# Design review: a nanobody against Brevibacillus PqqD

Target, coenzyme PQQ synthesis protein D (PqqD) from Brevibacillus: MMSPYQVNKDIFYDQNAEGIFVLTPEGQTILFEDEVACTLWTHICTKETITLEEMLKEISGKFNVNTENTMITNDIQMFLDELVRHRLLTT

Starting nanobody (VHH): EVQLVESGGGLVQPGGSLRLSCAASNFLISLYGMSWVRQAPGKGLEWIGRIKVDGGTNYNPSLQSLVTISRDNSKNTLYLQMNSLRAEDTATYYCARIRWINGPLDYWGQGTTVTVSS

Here is the predicted structure of the unmutated complex.
């Protein structure tokens, strides 16, 4: 069980037909194009803190996947690590 | 680690049909956009199309009438159906996974070779 992530609440983002565009603090643009990434980001934006377990629950509920499957855990962990790298989350 | 293994290639006569498979390991294919790409001998990569998480597809306009991408989530397998094959469709065919962030293809299979010859 991992420590919670703090959500950066000062992030500009905008949704259009292509997906969700996020402007990082470093001035880079990130695109969440696929439904899974958009679901994760949308959930993150409603919170002050989030955890890996919480993200797993969100994906398993929305996309009808088994939370006992460790393959999803690695994928979500890599996604969260990328958000930390872009300073959208902090630990 | 993520693996993609294509199969179903081989020799086929002009006008024939072939279905390629791409078996995925260590990730759930249902949670990613997936793509097919091909490379004819001595040529660059040519994008064939993709299937999104919601099942919607997009195809290279020049190939749209000849190909169909589908998947079977219960088998964790992606498919490419090709019809009315021509000699110019001779190529190595790759499946690839689309990243959740910024969408470049991150993992590729080793490819399966299709030869269209009489």
């Amino acid at each position: 069980m991992m420590s919670p992530y703090q959500v950066n609440k000062d992030i500009f983002y905008d949704q259009n037909a292509e997906g969700i565009f996020v402007l990082t603090p470093e001035g880079q643009t990130i695109l969440f194009e696929d439904e899974v990434a958009c679901t994760l980001w949308t959930h993150i934006c409603t919170k002050e803190t989030i955890t890996l377990e919480e993200m797993l629950k969100e994906i398993s509920g929305k996309f009808n996947v088994n939370t006992e499957n460790t393959m999803i855990t690695n994928d979500i962990q890599m996604f969260l690590d990328e958000l930390v790298r872009h300073r959208l989350l902090t630990t | 680690e993520v693996q993609l293994v294509e199969s179903g290639g081989g020799l086929v006569q002009p006008g024939g049909s072939l279905r390629l498979s791409c078996a995925a390991s260590n990730f759930l294919i249902s949670l990613y956009g997936m793509s097919w790409v091909r490379q004819a001998p001595g040529k660059g990569l040519e994008w064939i199309g993709r299937i999104k998480v919601d099942g919607g597809t997009n195809y290279n306009p020049s190939l749209q009438s000849l190909v169909t991408i589908s998947r079977d989530n219960s088998k964790n397998t992606l498919y490419l159906q090709m019809n009315s094959l021509r000699a110019e469709d001779t190529a190595t065919y790759y499946c690839a996974r689309i990243r959740w962030i910024n969408g470049p293809l991150d993992y590729w299979g080793q490819g399966t070779t299709v030869t269209v010859s009489s």

The site was largely helical. It combined hydrophobic target residues, including V36, F63, I72 and F79, with the acidic E33, D34, E35, D75 and E82, beside a target strand carrying I30, L31 and F32.

Below, target residues are labelled as such and all others belong to the binder; numbering is sequential along each chain. All structures and binding effects were computed, and none was measured. Each round was compared with the parent, the best design up to that point.

## Round 1: N26M/L31E/G33R/D54T

In CDR1, L31 rested against target V36, F63, V65 and I72, and the G33 backbone hydrogen-bonded to target D34. N26 and D54 grazed target M71 and E35, respectively. The variant was a far poorer predicted binder and could not be placed reliably. Burying a charge at position 31 was a plausible cause.

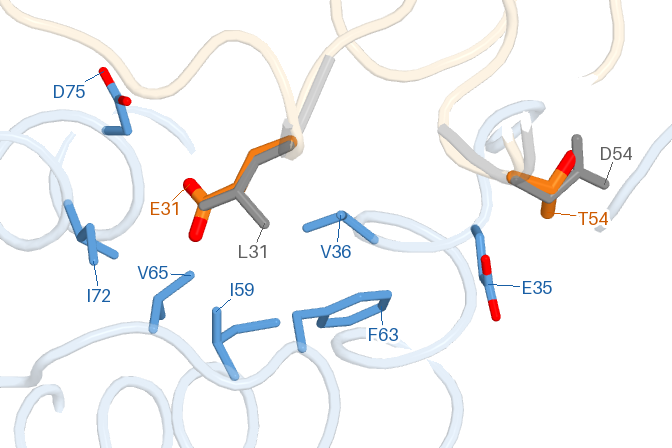
L31E/D54T laid onto the parent's pose near target E35, V36 and F63, with old side chains gray, new ones orange and target residues blue. Here and below, any dashes link polar atoms that lie close in one sampled model; the text follows the consensus of the predictions, so the two can differ.

## Round 2: L31V/Y32N/G33K/R50N

Alongside L31 and G33, this round replaced Y32, hydrogen-bonded to target D75, and CDR2's R50, salt-bridged to target E33. The modelled interaction became much weaker, with no dependable pose. Hydrophobic and polar contacts were disturbed together, so no single replacement could be blamed.

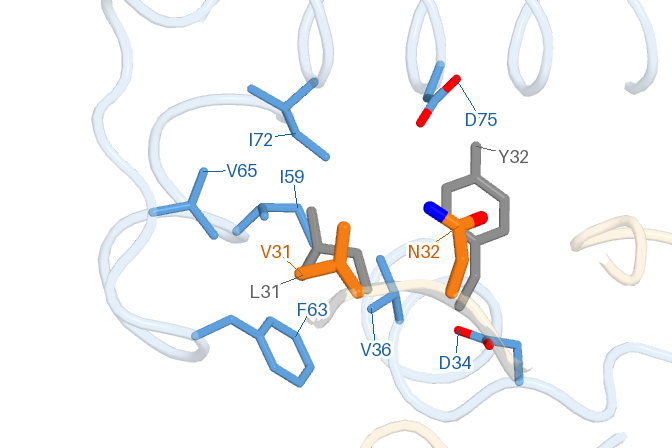
L31V/Y32N with target V36, F63, I72 and D75.

## Round 3: F27M/S30Q

In CDR1, F27 brushed target M71 and D75, while S30 had no steady partner. The pair was predicted to strengthen binding and was carried forward. M27 stayed peripheral, but Q30 reached target V65, suggesting that a longer side chain usefully extended the interface.

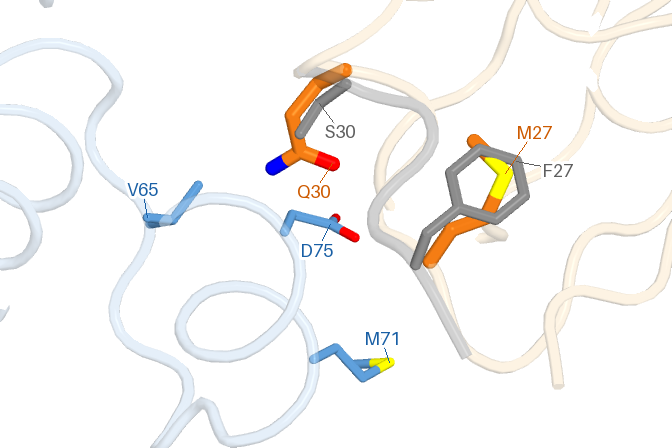
F27M/S30Q with target V65, M71 and D75.

## Round 4: L31K/R97Y

L31 sat among target V36, I59, F63 and I72, and R97 in CDR3 grazed target D75. This variant underperformed badly in silico, and its placement was uncertain. Lysine, like glutamate earlier, probably suited that hydrophobic patch poorly.

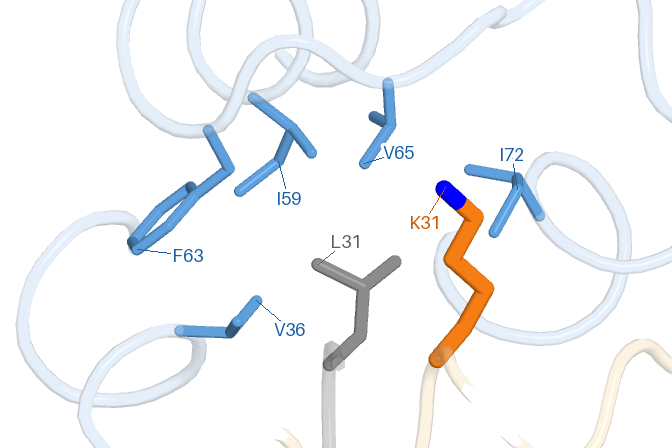
L31K with target V36, I59, F63 and I72.

## Round 5: Q30I/L31F/G33Y/V53R

Q30 touched target V65, L31 filled the hydrophobic patch, and G33 bonded to target D34. CDR2's V53 lay against target D34, E35, V36 and F63. Predicted binding was about unchanged, so the parent stayed. F31 still occupied the patch and Y33 added a hydrogen bond to target E35, but R53 kept only target F63 and L28 lost contacts. Gains and losses may have cancelled.

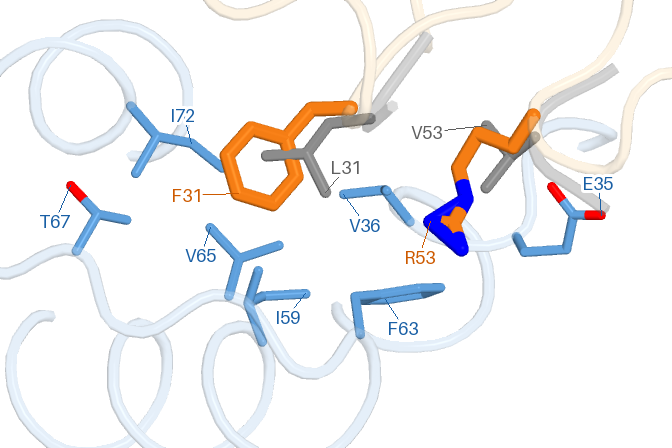
L31F/V53R with target V36, I59, F63 and I72.

## Round 6: N26G/Y32F/N58D/R99A

N26 skimmed target M71, Y32 hydrogen-bonded to target D75, and CDR2's N58 had no steady contact. In CDR3, R99 formed a salt bridge with target E82. The modelled interaction got stronger, making this the new parent.

F32 still leaned on target D75 without the hydrogen bond, and A99 had no partner. Meanwhile, R97 gained a salt bridge to target D75 and W100 reached target A37. The R99 bridge was evidently dispensable here, although the source of the gain was not isolated.

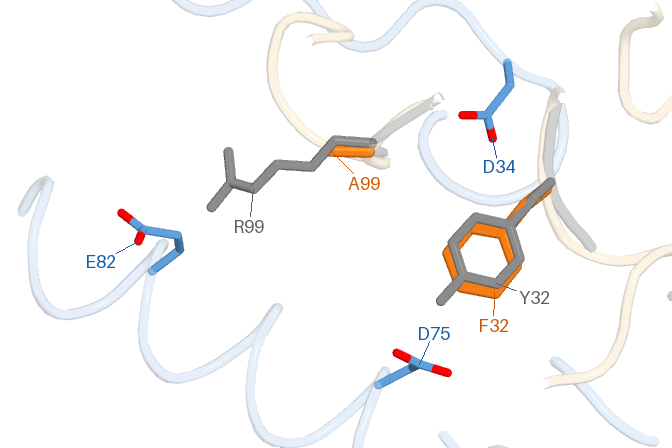
Y32F/R99A with target D34, D75 and E82.

## Round 7: F32R/V53T/W100Y/I101N

F32 contacted target D75, and V53 met target E35 and V36. In CDR3, W100 nestled among target D34, V36, A37, L40, D75, I76 and F79, while I101 covered target F32, F79 and E82. The replacements were expected to hurt severely. Y100 fell short of target L40 and I76, and N101 made only glancing contacts. Lost hydrophobic packing probably outweighed the new polar links from R32 and Y100 to target D75.

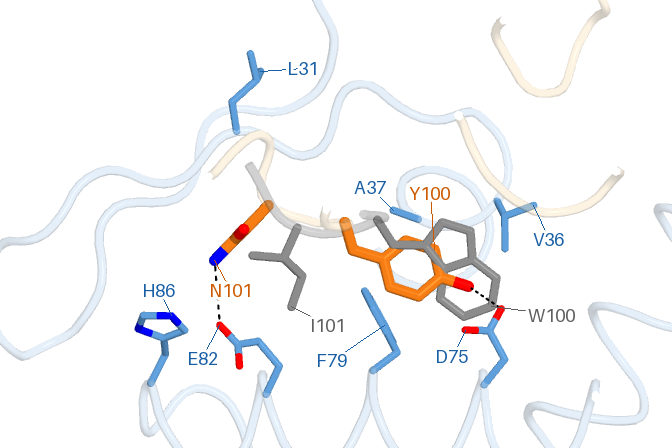
W100Y/I101N with target V36, D75, F79 and E82.

## Round 8: G26I/Q30F/V53M/N102F

G26 grazed target M71, Q30 touched target V65, and V53 met target E35 and V36. CDR3's N102 hydrogen-bonded to the backbone of target L31. The variant roughly matched the parent in silico and was not kept. I26 engaged target T70 and M71, M53 reached target F63, and F102 traded the strand hydrogen bonds for contact with target I30 and H86. The added packing may have offset losses there and at L28.

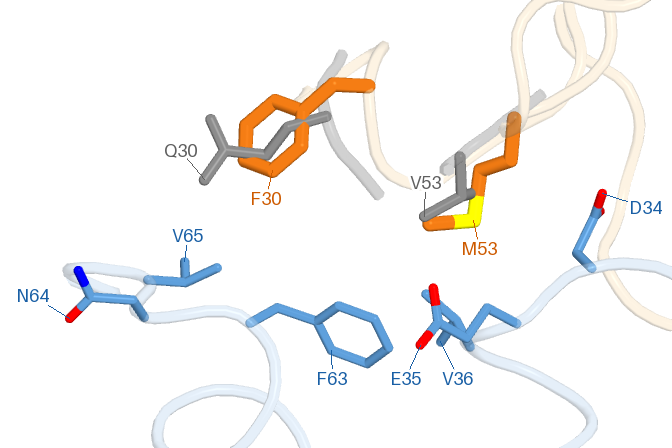
V53M/Q30F with target E35, V36, F63 and V65.

## Round 9: G26K/R50Y/W100M/I101R

G26 lay at the rim, R50 paired with target E33, and W100 and I101 covered the surface around target F79. Predicted binding weakened sharply, and no trustworthy pose emerged. Changing both hydrophobic CDR3 residues while removing a salt bridge likely left too little anchoring.

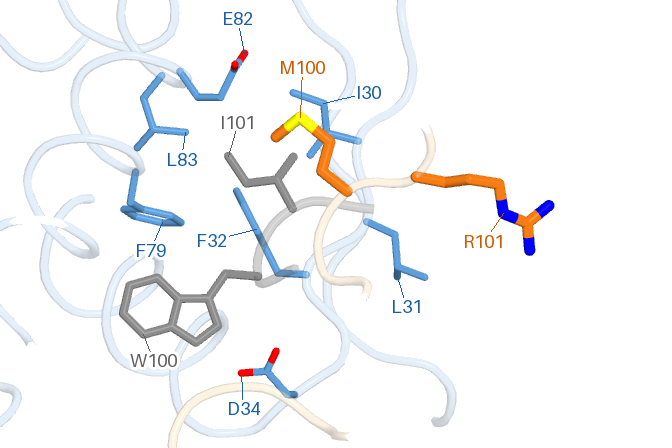
W100M/I101R laid onto the parent's pose near target F32, F79 and E82.

## Round 10: M27F/D54S/W100R/P104I

M27 and D54 made only marginal contacts, and CDR3's P104 had no steady partner. W100 filled the pocket between target V36 and F79. The modelled interaction held about level, and the parent was retained. R100 lost target A37, L40 and I76 but kept target V36 and F79, and it salt-bridged to target D34 and D75. Arginine's long stem and charged tip apparently suited a hydrophobic pocket with an acidic rim.

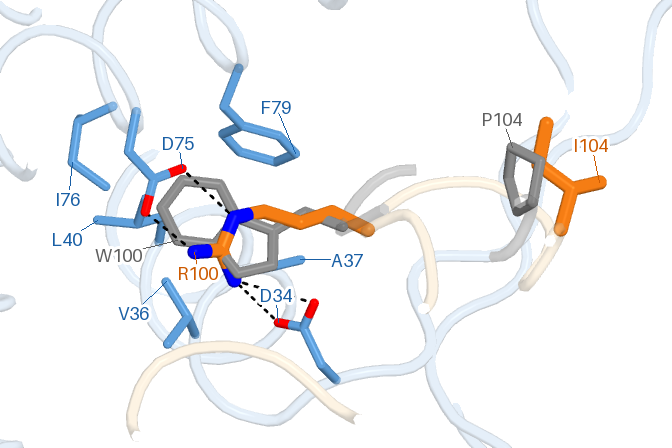
W100R/P104I with target D34, V36, D75 and F79.

## Round 11: Q30L/F32Y/D54S/D58N

Q30 rested on target V65 and F32 on target D75. D54 brushed target E35, while D58 had no steady contact. This combination outperformed the parent in silico and replaced it.

Y32 regained its hydrogen bond to target D75 as R97's salt bridge disappeared, and the V53 backbone bonded to target D34. Leucine plausibly matched target V65 better, and shedding two negative charges may have helped against an acidic site, but these effects were not separated.

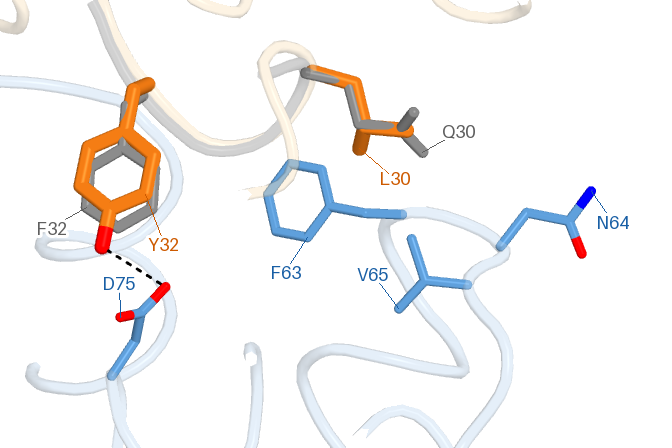
Q30L/F32Y with target F63, V65 and D75.

## Round 12: M27I/L30M/S54V/W100N

M27 and S54 were peripheral, and L30 touched target V65. W100 filled its pocket and shared a backbone hydrogen bond with target E33. The result was a much poorer predicted binder with no settled pose. W100N was the likeliest cause, since asparagine offers neither tryptophan's bulk nor arginine's reach and charge.

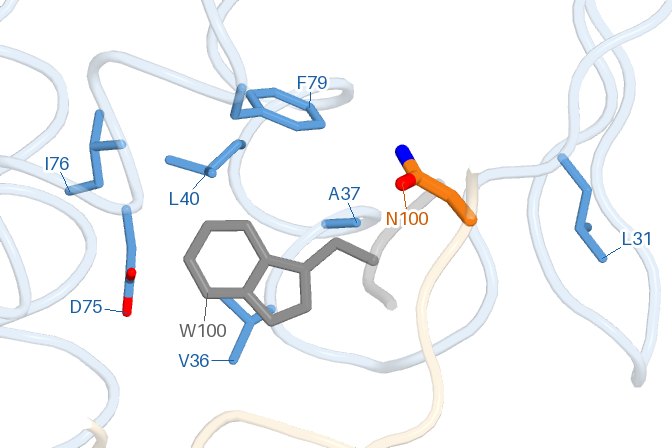
W100N laid onto the parent's pose near target V36, L40, I76 and F79.

## Round 13: L30H/G33E/I101E/N102D

L30 met target V65, G33 bonded to target D34, I101 covered target F32, F79 and E82, and N102 held the target strand. The set was predicted to weaken binding greatly and gave no reliable pose. The acidic site probably repelled the added carboxylates.

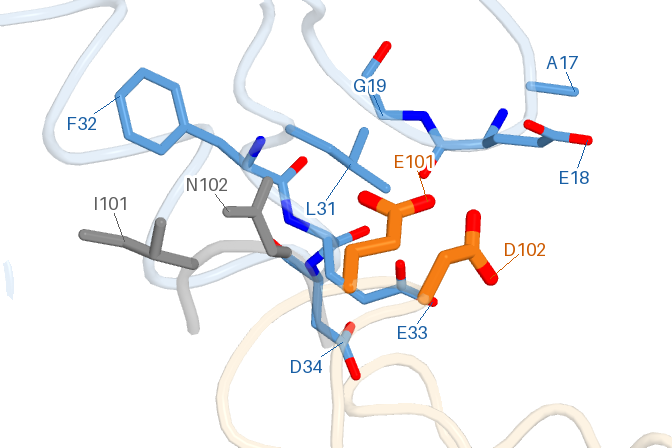
I101E/N102D laid onto the parent's pose near target L31, F32, E33 and D34.

## Round 14: L31V/G33Y/R50K/W100H

L31 and W100 occupied their hydrophobic sites, while G33 and R50 engaged target D34 and E33, respectively. The modelled interaction got far weaker. V31 no longer reached target I59 or F63, and K50 lost the salt bridge. H100 hydrogen-bonded to target D34 and D75 but gave up target A37, L40 and I76. Shorter side chains seemed unable to span the same gaps.

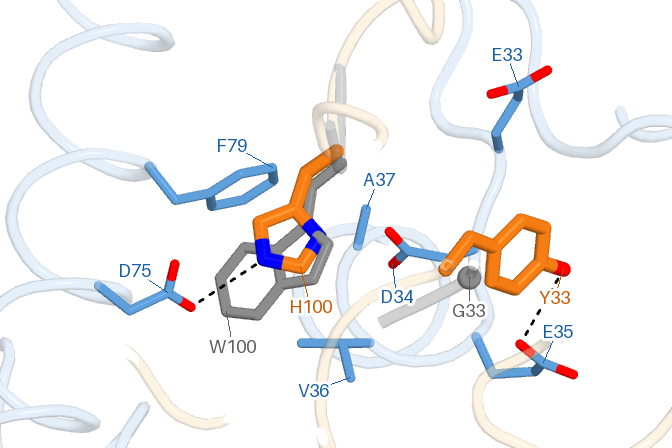
W100H/G33Y with target D34, E35, D75 and F79.

## Round 15: L30Y/Y32R

L30 lay on target V65, and Y32 both leaned on and hydrogen-bonded to target D75. In silico, the pair underperformed by a wide margin. Y30 kept its contact, and R32 and R97 both salt-bridged to target D75, but G33 and V53 lost their backbone bonds to target D34. Since an aromatic residue at position 30 was tolerated in round 8, losing the ring at 32 was the stronger suspect.

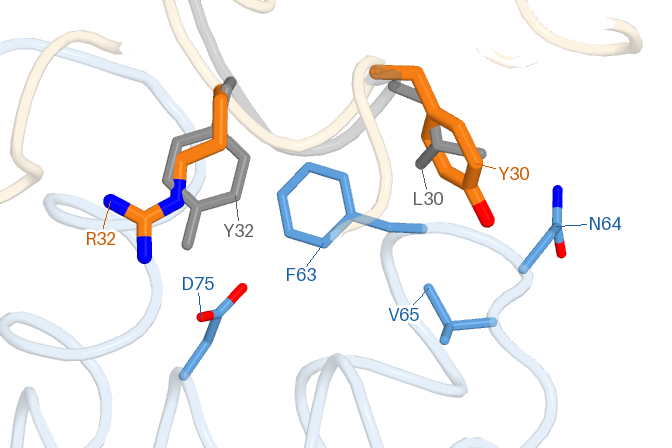
L30Y/Y32R with target F63, V65 and D75.

## Round 16: L28Y/Y32V/S54R/I101L

CDR1's L28 touched target V65, M71 and I72, and Y32 held target D75. S54 skimmed target E35, and I101 covered target F32, F79 and E82. These replacements were expected to hurt greatly. The pose shifted, with Y28 reaching target N66 and T70, V32 losing target D75, and the backbone bonds to target D34 breaking. L101 kept the same partners, which pointed toward the CDR1 changes.

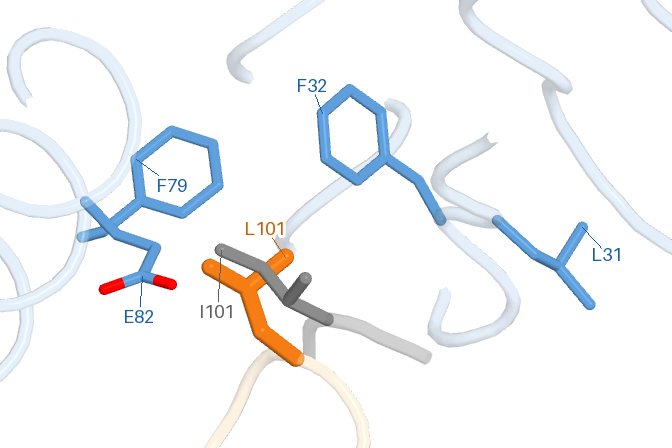
I101L with target L31, F32, F79 and E82.

## Round 17: W100I/N102M

W100 extended to target L40 and I76, while N102 touched target I30 and bonded to the backbone of target L31. Predicted binding fell steeply. I100 missed those pocket residues, M102 lost the strand bonds, and D106 came close to the like-charged target D75. As round 8 had tolerated losing the strand bonds, an underfilled pocket probably contributed.

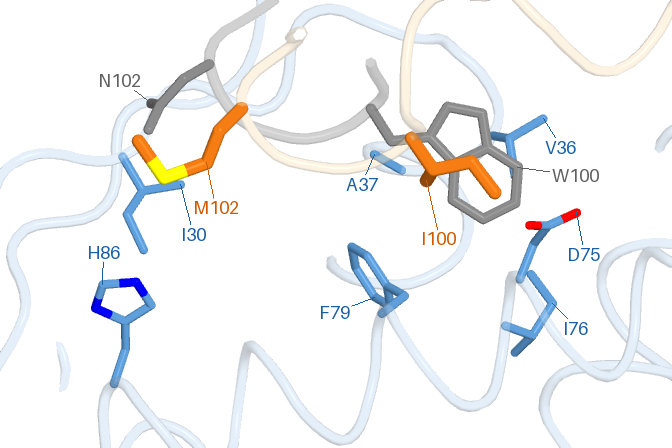
W100I/N102M with target I30, V36, D75 and F79.

## Round 18: M27F/L30Q/Y32H/W100R

M27 grazed target M71, L30 met target V65, Y32 bonded to target D75, and W100 filled its pocket. The variant was a comparable predicted binder and was not adopted. H32 preserved both ring contact and hydrogen bond, and R100 again bridged target D34 and D75. Those bridges may have compensated for a looser contact at Q30 and the loss of backbone bonds to target D34.

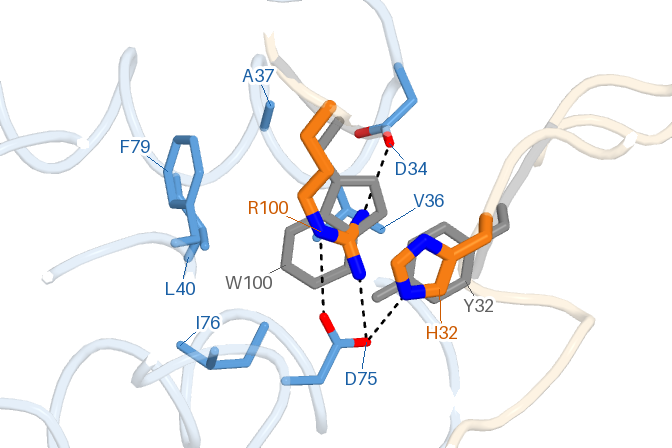
W100R/Y32H with target D34, V36, D75 and F79.

## Round 19: V53Y/W100L

V53 bonded through its backbone to target D34 and touched target E35, V36 and F63, while W100 sat in its pocket. The pair was predicted to weaken binding markedly. Y53 kept only target E35 and F63, and L100 touched only target D34, V36 and F79. Leucine thus had arginine's reduced footprint without its salt bridges, a likely part of the loss.

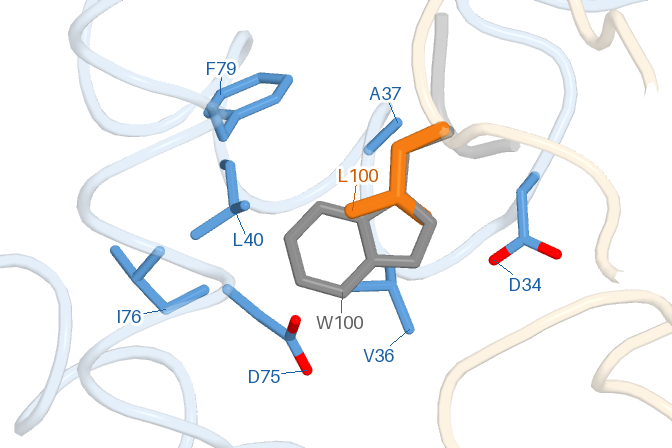
W100L with target D34, V36, L40 and F79.

## The final design and what the predictions favor

The best design came from round 11: EVQLVESGGGLVQPGGSLRLSCAASGMLILLYGMSWVRQAPGKGLEWIGRIKVSGGTNYNPSLQSLVTISRDNSKNTLYLQMNSLRAEDTATYYCARIAWINGPLDYWGQGTTVTVSS

It differed from the start by N26G/F27M/S30L/D54S/R99A and was a far better predicted binder, with a confidently modelled interface.

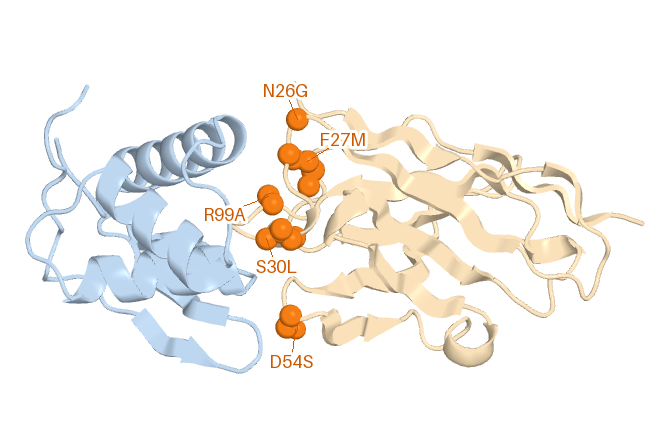
The final complex, with the target pale blue, the binder pale orange and side chains that differ from the start as orange spheres.

Because replacements came in groups, the preferences at each position are inferences. In CDR3, the predictions favor tryptophan at 100 for the pocket between target V36 and F79, with arginine a tolerated alternative that engages the acidic rim. They also favor hydrophobic I101 over target F32 and F79, and N102 hydrogen-bonding to the target strand.

In CDR1, they favor leucine or phenylalanine at 31 for the patch around target I59 and I72, flanked by L28 and L30 on target V65. Position 32 did best with a ring against target D75, and glycine remained the safest choice at 33. In CDR2, they favor R50 paired with target E33 and compact V53 beside target D34.

The predictions argue against charged or shortened side chains at 31, non-aromatic ones at 32, charges at 33, smaller residues at 100 and polar ones at 101. Added acids near the interface also fared poorly, yet a new salt bridge to this acidic target did not reliably make up for lost packing.